# Side-chain replacements in a nanobody against a TusA family sulfurtransferase

The target is a sulfurtransferase TusA family protein from the Cyanobacteriota/Melainabacteria group.

Target sequence: MAALARFLGGSLLVADFELDLRGVACPMNFVKTRLFLDKIQEGDLVTVLLDGGEPVESVSESVVQDGHTLESKSEAAEGHFKLSIRKGRF

Starting nanobody (both chains are numbered sequentially): EVQLVESGGGLVQAGGFLRLSCELRGSISSSIFVAWFRQAPGKEREFVAGMIDVGLYAEFVKGRFTISRDNAKSTVYLQMSSLKPEDTAIYFCAREKGSGGSINNPESFYWGRGTQVTVSS

In silico complex, binder last:
């Protein structure tokens, strides 16, 4: 029962995840982002680390087109980008 | 029939490291999601890390753990470093039953029996 209670969440059903895709070229960076978004539930948050330029822009556009919410896009001090994506219904 | 056998747990001091292993019987495809979960006494089981070919991590991991796999040996690893007392738990290996399973559904996985990790301060 403890495992079932964890999956149902006592306070929130939202979890935070991190996915490092720096060095992964388009379109595989989006393919992998979609793959992991399919593994989590509506309302969960995944932070994806991406190279700047085409990777960050392409993934940003694609996740919104898939029905997810882009909650933030920020540049880290090291020069890579972080996208915070809230899992939508799809 | 799918069986998972974890090993590598033990007692370690804070700041230390451990490598957990999970041998999967019944072959492992490179396209199957594998994962580690953990459960501390009196706590809910929680996701730690999972992968197909890149790692997905719970935020609390903060770069301290790395999941990897060796498909030729049908083995999944969790390399744990910078261990903290709050990492004390039974660590379970998990393998999804089929594509499309969810981390949040325990019925989506075959489970190992777990290996104890104890981190002393």
């Amino acid at each position: 029962m403890a495992a079932l209670a964890r999956f149902l969440g006592g306070s929130l059903l939202v979890a935070d995840f991190e996915l490092d895709l720096r060095g992964v070229a388009c379109p595989m960076n989006f393919v992998k982002t979609r793959l992991f978004l399919d593994k989590i539930q509506e309302g969960d948050l995944v932070t994806v680390l991406l190279d700047g330029g085409e990777p960050v822009e392409s993934v940003s556009e694609s996740v919104v087109q898939d029905g997810h919410t882009l909650e933030s896009k920020s540049e880290a001090a090291e020069g890579h980008f972080k996208l915070s994506i809230r899992k939508g219904r799809f | 029939e799918v069986q998972l056998v974890e090993s590598g747990g033990g007692l370690v001091q804070a700041g230390g490291f451990l490598r957990l292993s999970c041998e999967l019987r019944g072959s492992i495809s490179s396209s199957i999601f594998v994962a580690w979960f953990r459960q501390a006494p009196g706590k809910e089981r929680e996701f730690v890390a999972g992968m197909i070919d890149v790692g997905l991590y719970a935020e609390f991991v903060k770069g301290r753990f790395t999941i990897s796999r060796d498909n030729a040996k049908s083995t999944v690893y969790l390399q744990m470093s910078s261990l903290k007392p709050e990492d004390t738990a039974i660590y379970f290996c998990a393998r999804e039953k089929g594509s499309g399973g969810s981390i949040n559904n325990p019925e989506s996985f075959y489970w190992g029996r777990g290996t104890q990790v104890t981190v002393s301060s």

All structures and outcomes here are computed predictions of the binding interface, not measurements.

## N104Y

The binder's N104, in CDR3, lies against the target's loop residue Q41 and hydrogen-bonds to it. With tyrosine here, the variant is likely a better binder than the starting design, and it becomes the parent, the design on which further replacements are made.

Y104 touches target I40, Q41 and D44 and hydrogen-bonds to D44. The pose shifts, and binder P106 leaves target F7. Tyrosine probably suits this partly polar patch by combining a broad ring with a hydroxyl that reaches the carboxylate.

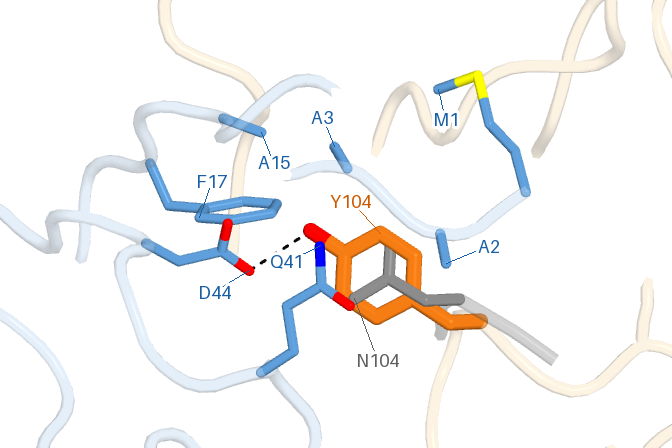
N104Y near target F17, Q41 and D44, with the old side chain gray, the new one orange and target residues blue. These views use one predicted model apiece and draw its polar contacts as dashes; the discussion ignores those that don't recur across predictions.

## F33W + S102R

Binder F33, in CDR1, rests on F36 and K39 of the target's helix, while S102, in CDR3, only grazes K39. The calculations indicate that this pair strongly disfavors complex formation, so the parent stays.

No reliable pose emerges, leaving no contacts to interpret. Tryptophan may be too bulky, or arginine may repel target K39, but we cannot separate the two.

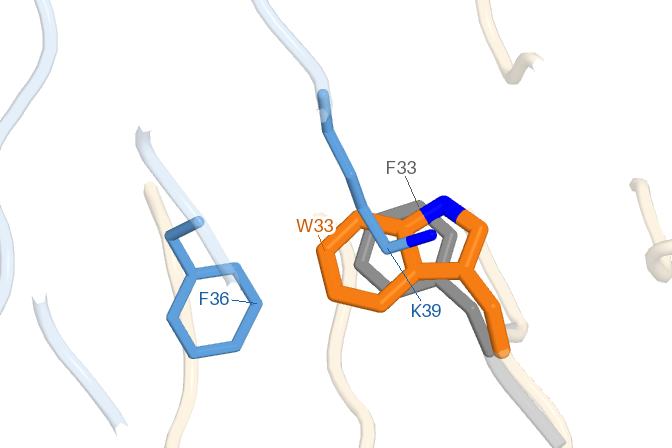
F33W beside target F36 and K39, with the variant laid onto the parent's pose.

## E59Q + S102N

Binder E59, in CDR2, lies against the target's strand residue D16 and pairs with its backbone, with the like charge of target E18 nearby. Binder S102 hardly reaches target K39. Following these replacements, the complex shows improved predicted binding, and both are carried forward.

Q59 keeps the D16 contacts without the negative charge, and N102 settles against K39. Relief of repulsion and closer packing are both plausible contributors.

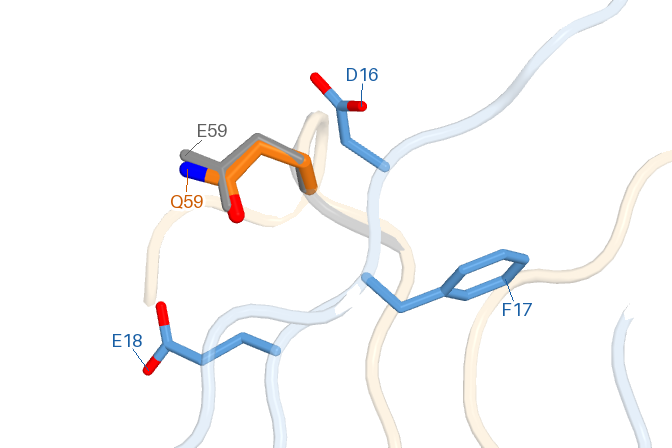
E59Q alongside target D16, F17 and E18.

## G55N + L56I

In CDR2, binder G55 skims target E18, L19 and D20, and L56 sits against the hydrophobic F17, L19 and F36. All told, the variant is expected to bind more weakly, and we keep the parent.

N55 adds no firm contact, and I56 loses F17. Binder I103 gains target I40, but the binder's F33, I52 and V54 lose contacts with the helix. Either the loss of glycine or isoleucine's different branching could unsettle CDR2.

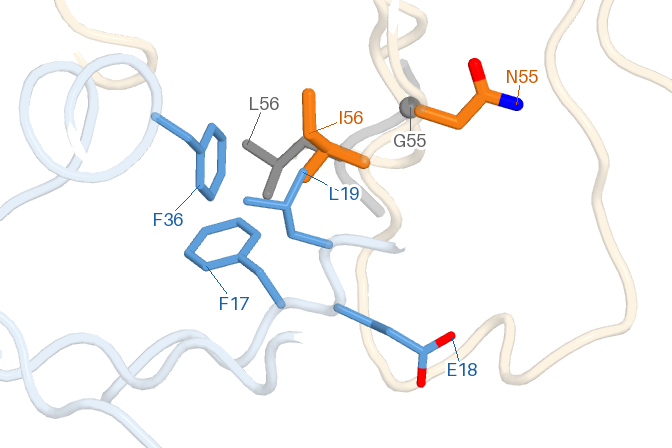
G55N + L56I near target F17, E18, L19 and F36.

## Y57L + Y104D

Binder Y57, in CDR2, pairs backbone to backbone with target E18, and Y104 covers target I40, Q41 and D44. If we introduce both replacements, the prediction is looser binding, so neither is kept.

L57 preserves the backbone bond. D104 forms a salt bridge with target R6, but gives up I40 and the bond to D44, whose charge it now shares. That trade may be poor, though Y57L could also contribute.

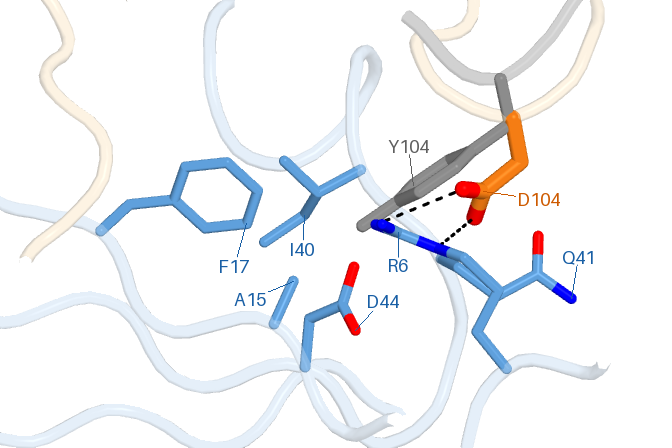
Y104D among target R6, I40, Q41 and D44.

## Y104L

This variant alters only binder Y104, with its ring against target I40 and Q41 and its hydrogen bond to D44. Leucine likely makes a much poorer binder, and tyrosine stays.

L104 retains only Q41, and binder N102 loses target K39 while I103 gains it. Hydrophobicity alone seems insufficient at position 104, since leucine lacks tyrosine's reach and hydroxyl.

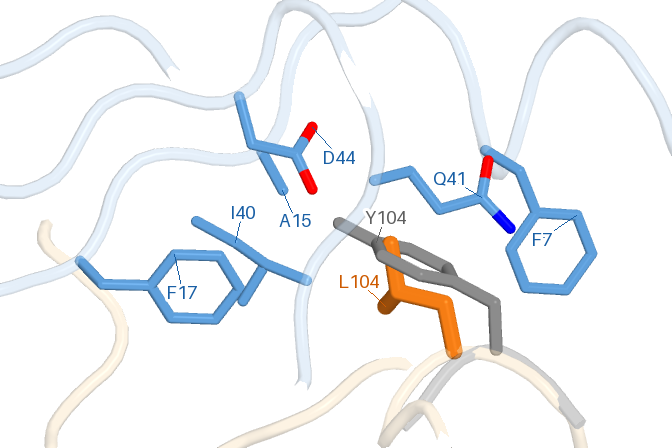
Y104L near target I40, Q41 and D44.

## L56F

Binder L56 lies between F17 and L19 on the target's strand and F36 on its helix. The calculations indicate that phenylalanine favors complex formation, and this variant becomes the parent.

F56 keeps those neighbors and also reaches target I40 and V46. The larger ring probably fills a hydrophobic hollow that leucine only partly occupies.

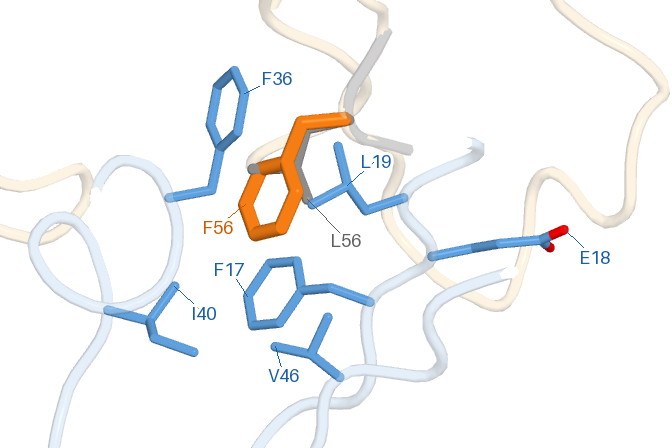
L56F amid target F17, L19, F36, I40 and V46.

## A58R

The binder's small A58, in CDR2, makes only glancing contact with target D16 and F17. Following A58R, the modelled complex shows improved binding, and arginine is carried forward.

R58 lies along target A15 and F17 and hydrogen-bonds to the backbone of D16. Binder Q59 now also touches F17 and bonds to its backbone. The gain seems to come from a closer fit along the strand, as R58 forms no salt bridge. It comes despite binder K62 approaching the like-charged target K82.

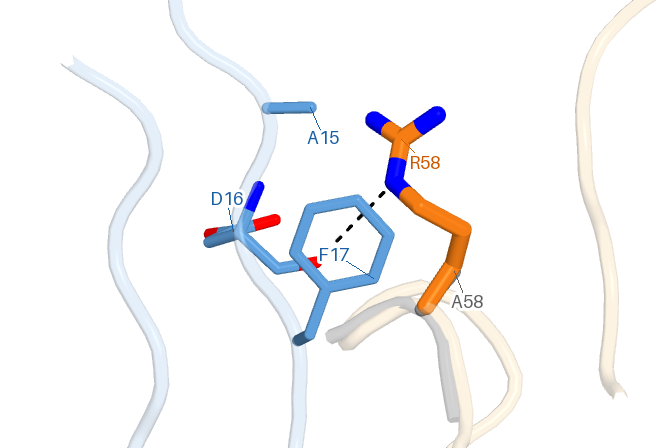
A58R against target A15, D16 and F17.

## I103Y

Binder I103, in CDR3, touches target F17 and makes a backbone hydrogen bond with K39. The I103Y variant is predicted to bind far more weakly, so the parent is unchanged.

Y103 keeps both interactions and adds contact with target I40 and a hydrogen bond to D44. These contacts do not explain the result, and a longer contact list need not mean a better design.

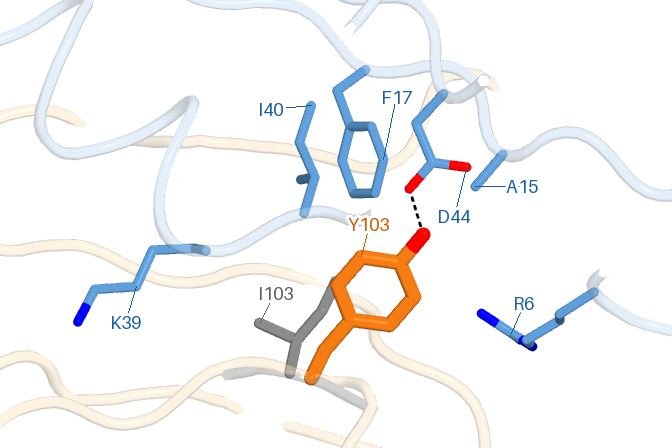
I103Y near target F17, K39, I40 and D44.

## I103Q

Glutamine now takes the place of binder I103, beside target F17 and the backbone of K39. Here the prediction is much looser binding, and isoleucine remains.

Q103 still touches F17 but loses the backbone bond. Taken with I103Y, this suggests that the site prefers a compact, nonpolar side chain to a longer one with a polar tip.

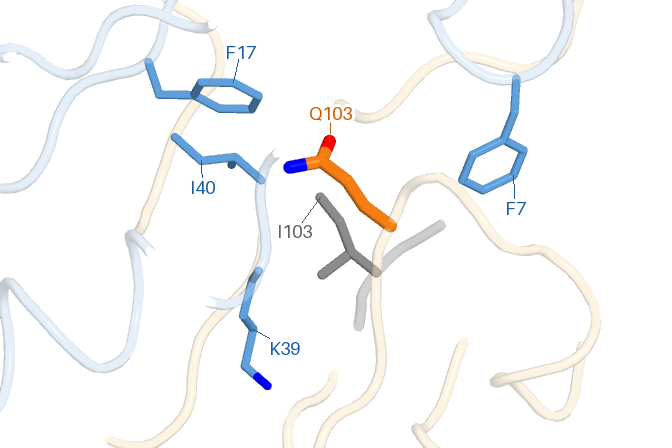
I103Q near target F17, K39 and I40.

## G55D

Binder G55 has no side chain and only brushes target E18, L19 and D20. With aspartate here, the nanobody is likely a far poorer binder, so glycine stays.

D55 gains no firm contact. Binder V54 moves from target F36 toward L21 and K32, while binder F33 loses F36 and F56 loses F17. As G55N + L56I also loosens these hydrophobic contacts, the loop may need glycine's backbone freedom. Repulsion from the acidic strand could add to the cost.

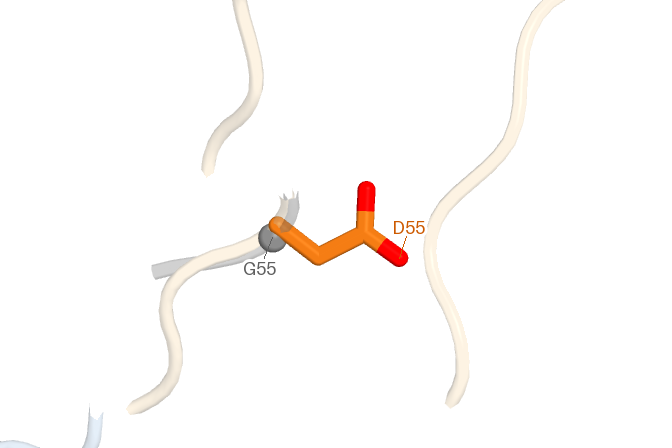
G55D, with no target residue close enough to be drawn.

## Q59K

Binder Q59 lies against target D16 and F17 and hydrogen-bonds to the backbone of each. The calculations indicate that lysine is about neutral toward complex formation, and the parent is retained.

K59 keeps D16 but exchanges the F17 contacts for a hydrogen bond to target T47. The trade appears even, with no evident reward for positive charge.

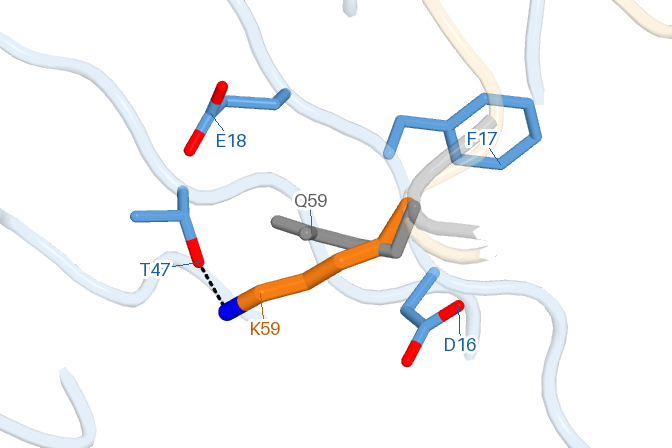
Q59K near target D16, F17, E18 and T47.

## E96D

Binder E96, in CDR3, forms a salt bridge with target K39. Following E96D, predicted binding is essentially unchanged, and we keep glutamate.

The shorter D96 has no persistent target contact, but the backbone of binder G100 now hydrogen-bonds to K39. Either this compensates, or the salt bridge contributes little.

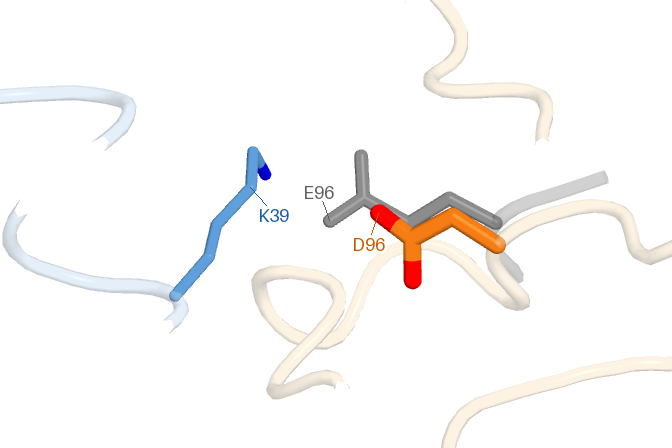
E96D near target K39.

## F33V

The ring of binder F33 rests on target F36 and K39. All told, the valine variant is expected to bind far more weakly, and it is set aside.

V33 scarcely reaches K39. Binder V54 loses target F36, and F56 loses F17 and I40, which new bonds from the binder's S99 and G101 backbones to K39 apparently cannot offset. F33 thus seems to support the surrounding hydrophobic cluster.

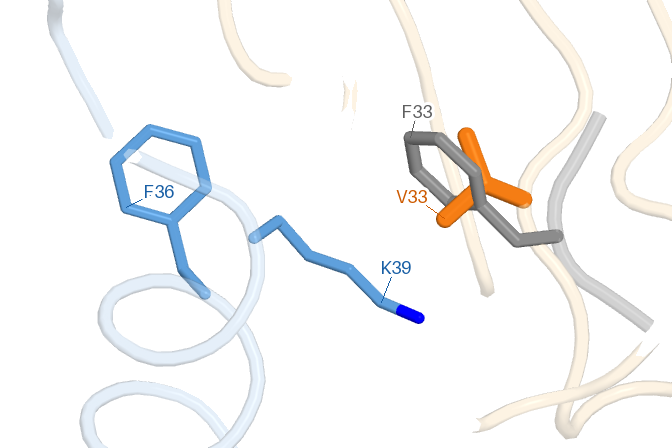
F33V beside target F36 and K39.

## F33D

Here aspartate replaces binder F33, next to the target's aromatic F36 and positively charged K39. The prediction is much looser binding, so phenylalanine stays.

D33 forms a salt bridge with K39, yet binder V54 and F56 lose the same contacts as with valine. A charge pair appears to be no substitute for the ring.

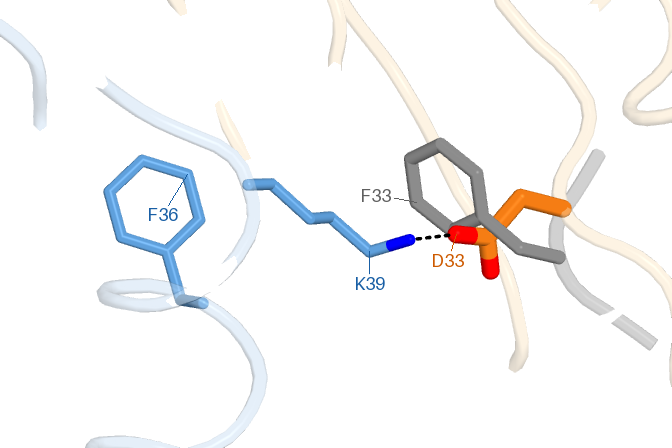
F33D beside target F36 and K39.

## Y57K

Binder Y57 engages target E18 through a backbone hydrogen bond. With lysine, the variant is likely a poorer binder, and the parent stands.

K57 keeps that bond and lies against E18 without forming a salt bridge. Elsewhere, binder V54 gains target L21, and Y104 loses its packing against D44. The cause is unclear, although tyrosine may help hold CDR2 in shape.

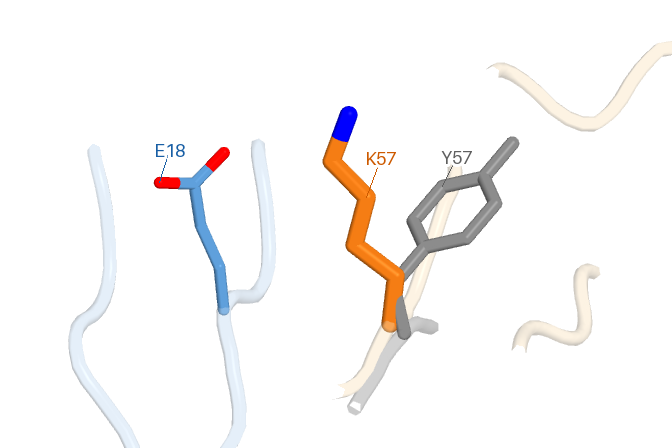
Y57K beside target E18.

## D53N + Y104I

Binder D53, in CDR2, forms a salt bridge with the target's helix residue K32, and Y104 spans target I40, Q41 and D44. The calculations indicate that this pair strongly disfavors complex formation, and neither replacement is kept.

N53 keeps only a hydrogen bond to K32, and I104 touches only Q41, to which binder N102 now bonds. The resemblance to Y104L suggests that losing tyrosine could suffice, so the salt bridge's worth remains unknown.

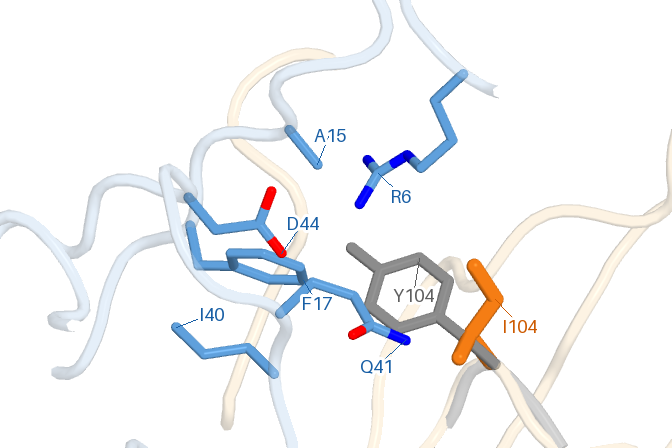
Y104I near target I40, Q41 and D44.

## V54D + G55K

In CDR2, binder V54 touches target F36, and G55 passes lightly over target E18, L19 and D20. Following both replacements, the modelled complex shows greatly impaired binding, so the parent stays.

D54 leaves F36 for target L21 and a salt bridge with K32, while K55 finds no firm partner among the acidic residues. Losing the hydrophobic contact, the glycine or both may be responsible.

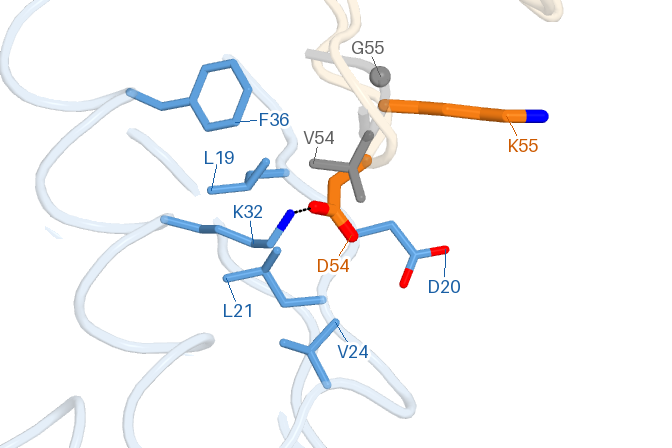
V54D + G55K near target L19, D20, L21, K32 and F36.

## The final design

The best design overall carries L56F + A58R + E59Q + S102N + N104Y. It is predicted to bind far better than the starting nanobody, and its modelled interface is confident.

Final sequence: EVQLVESGGGLVQAGGFLRLSCELRGSISSSIFVAWFRQAPGKEREFVAGMIDVGFYRQFVKGRFTISRDNAKSTVYLQMSSLKPEDTAIYFCAREKGSGGNIYNPESFYWGRGTQVTVSS

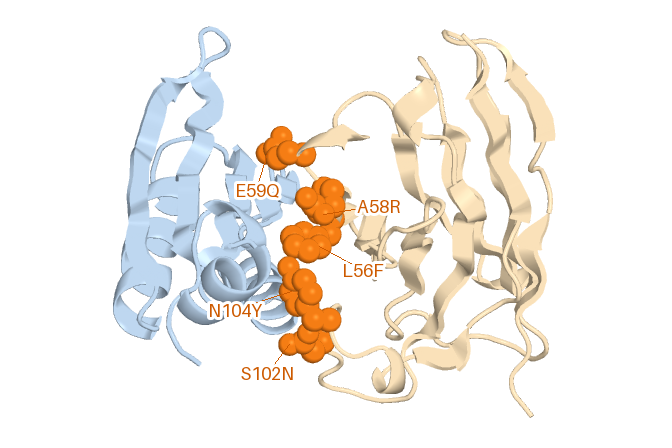
The whole final complex, with the target pale blue, the binder pale orange and side chains that differ from the start as orange spheres.

## What this target wants from a binder

The predictions favor hydrophobic coverage of target F17, L19, F36 and I40, where strand and helix meet. On the binder, this means phenylalanine at 33 and 56 and a compact isoleucine at 103. Tyrosine is favored at 104, where its hydroxyl reaches target D44.

Along the target's strand from A15 to E18, the predictions favor backbone pairing by CDR2, with tyrosine at 57, arginine at 58, and glutamine or lysine at 59. Glycine is best kept at 55, since every variant that replaces it fares worse. Binder position 96 tolerates a shorter acid, while the separate contributions of D53, V54 and N102 remain unresolved.

Avoid shrinking the rings at binder positions 33 and 104, placing longer polar side chains at 103, or trading hydrophobic contact for charge. New salt bridges to target R6, K32 and K39 all appear in variants predicted to bind more weakly than their parents.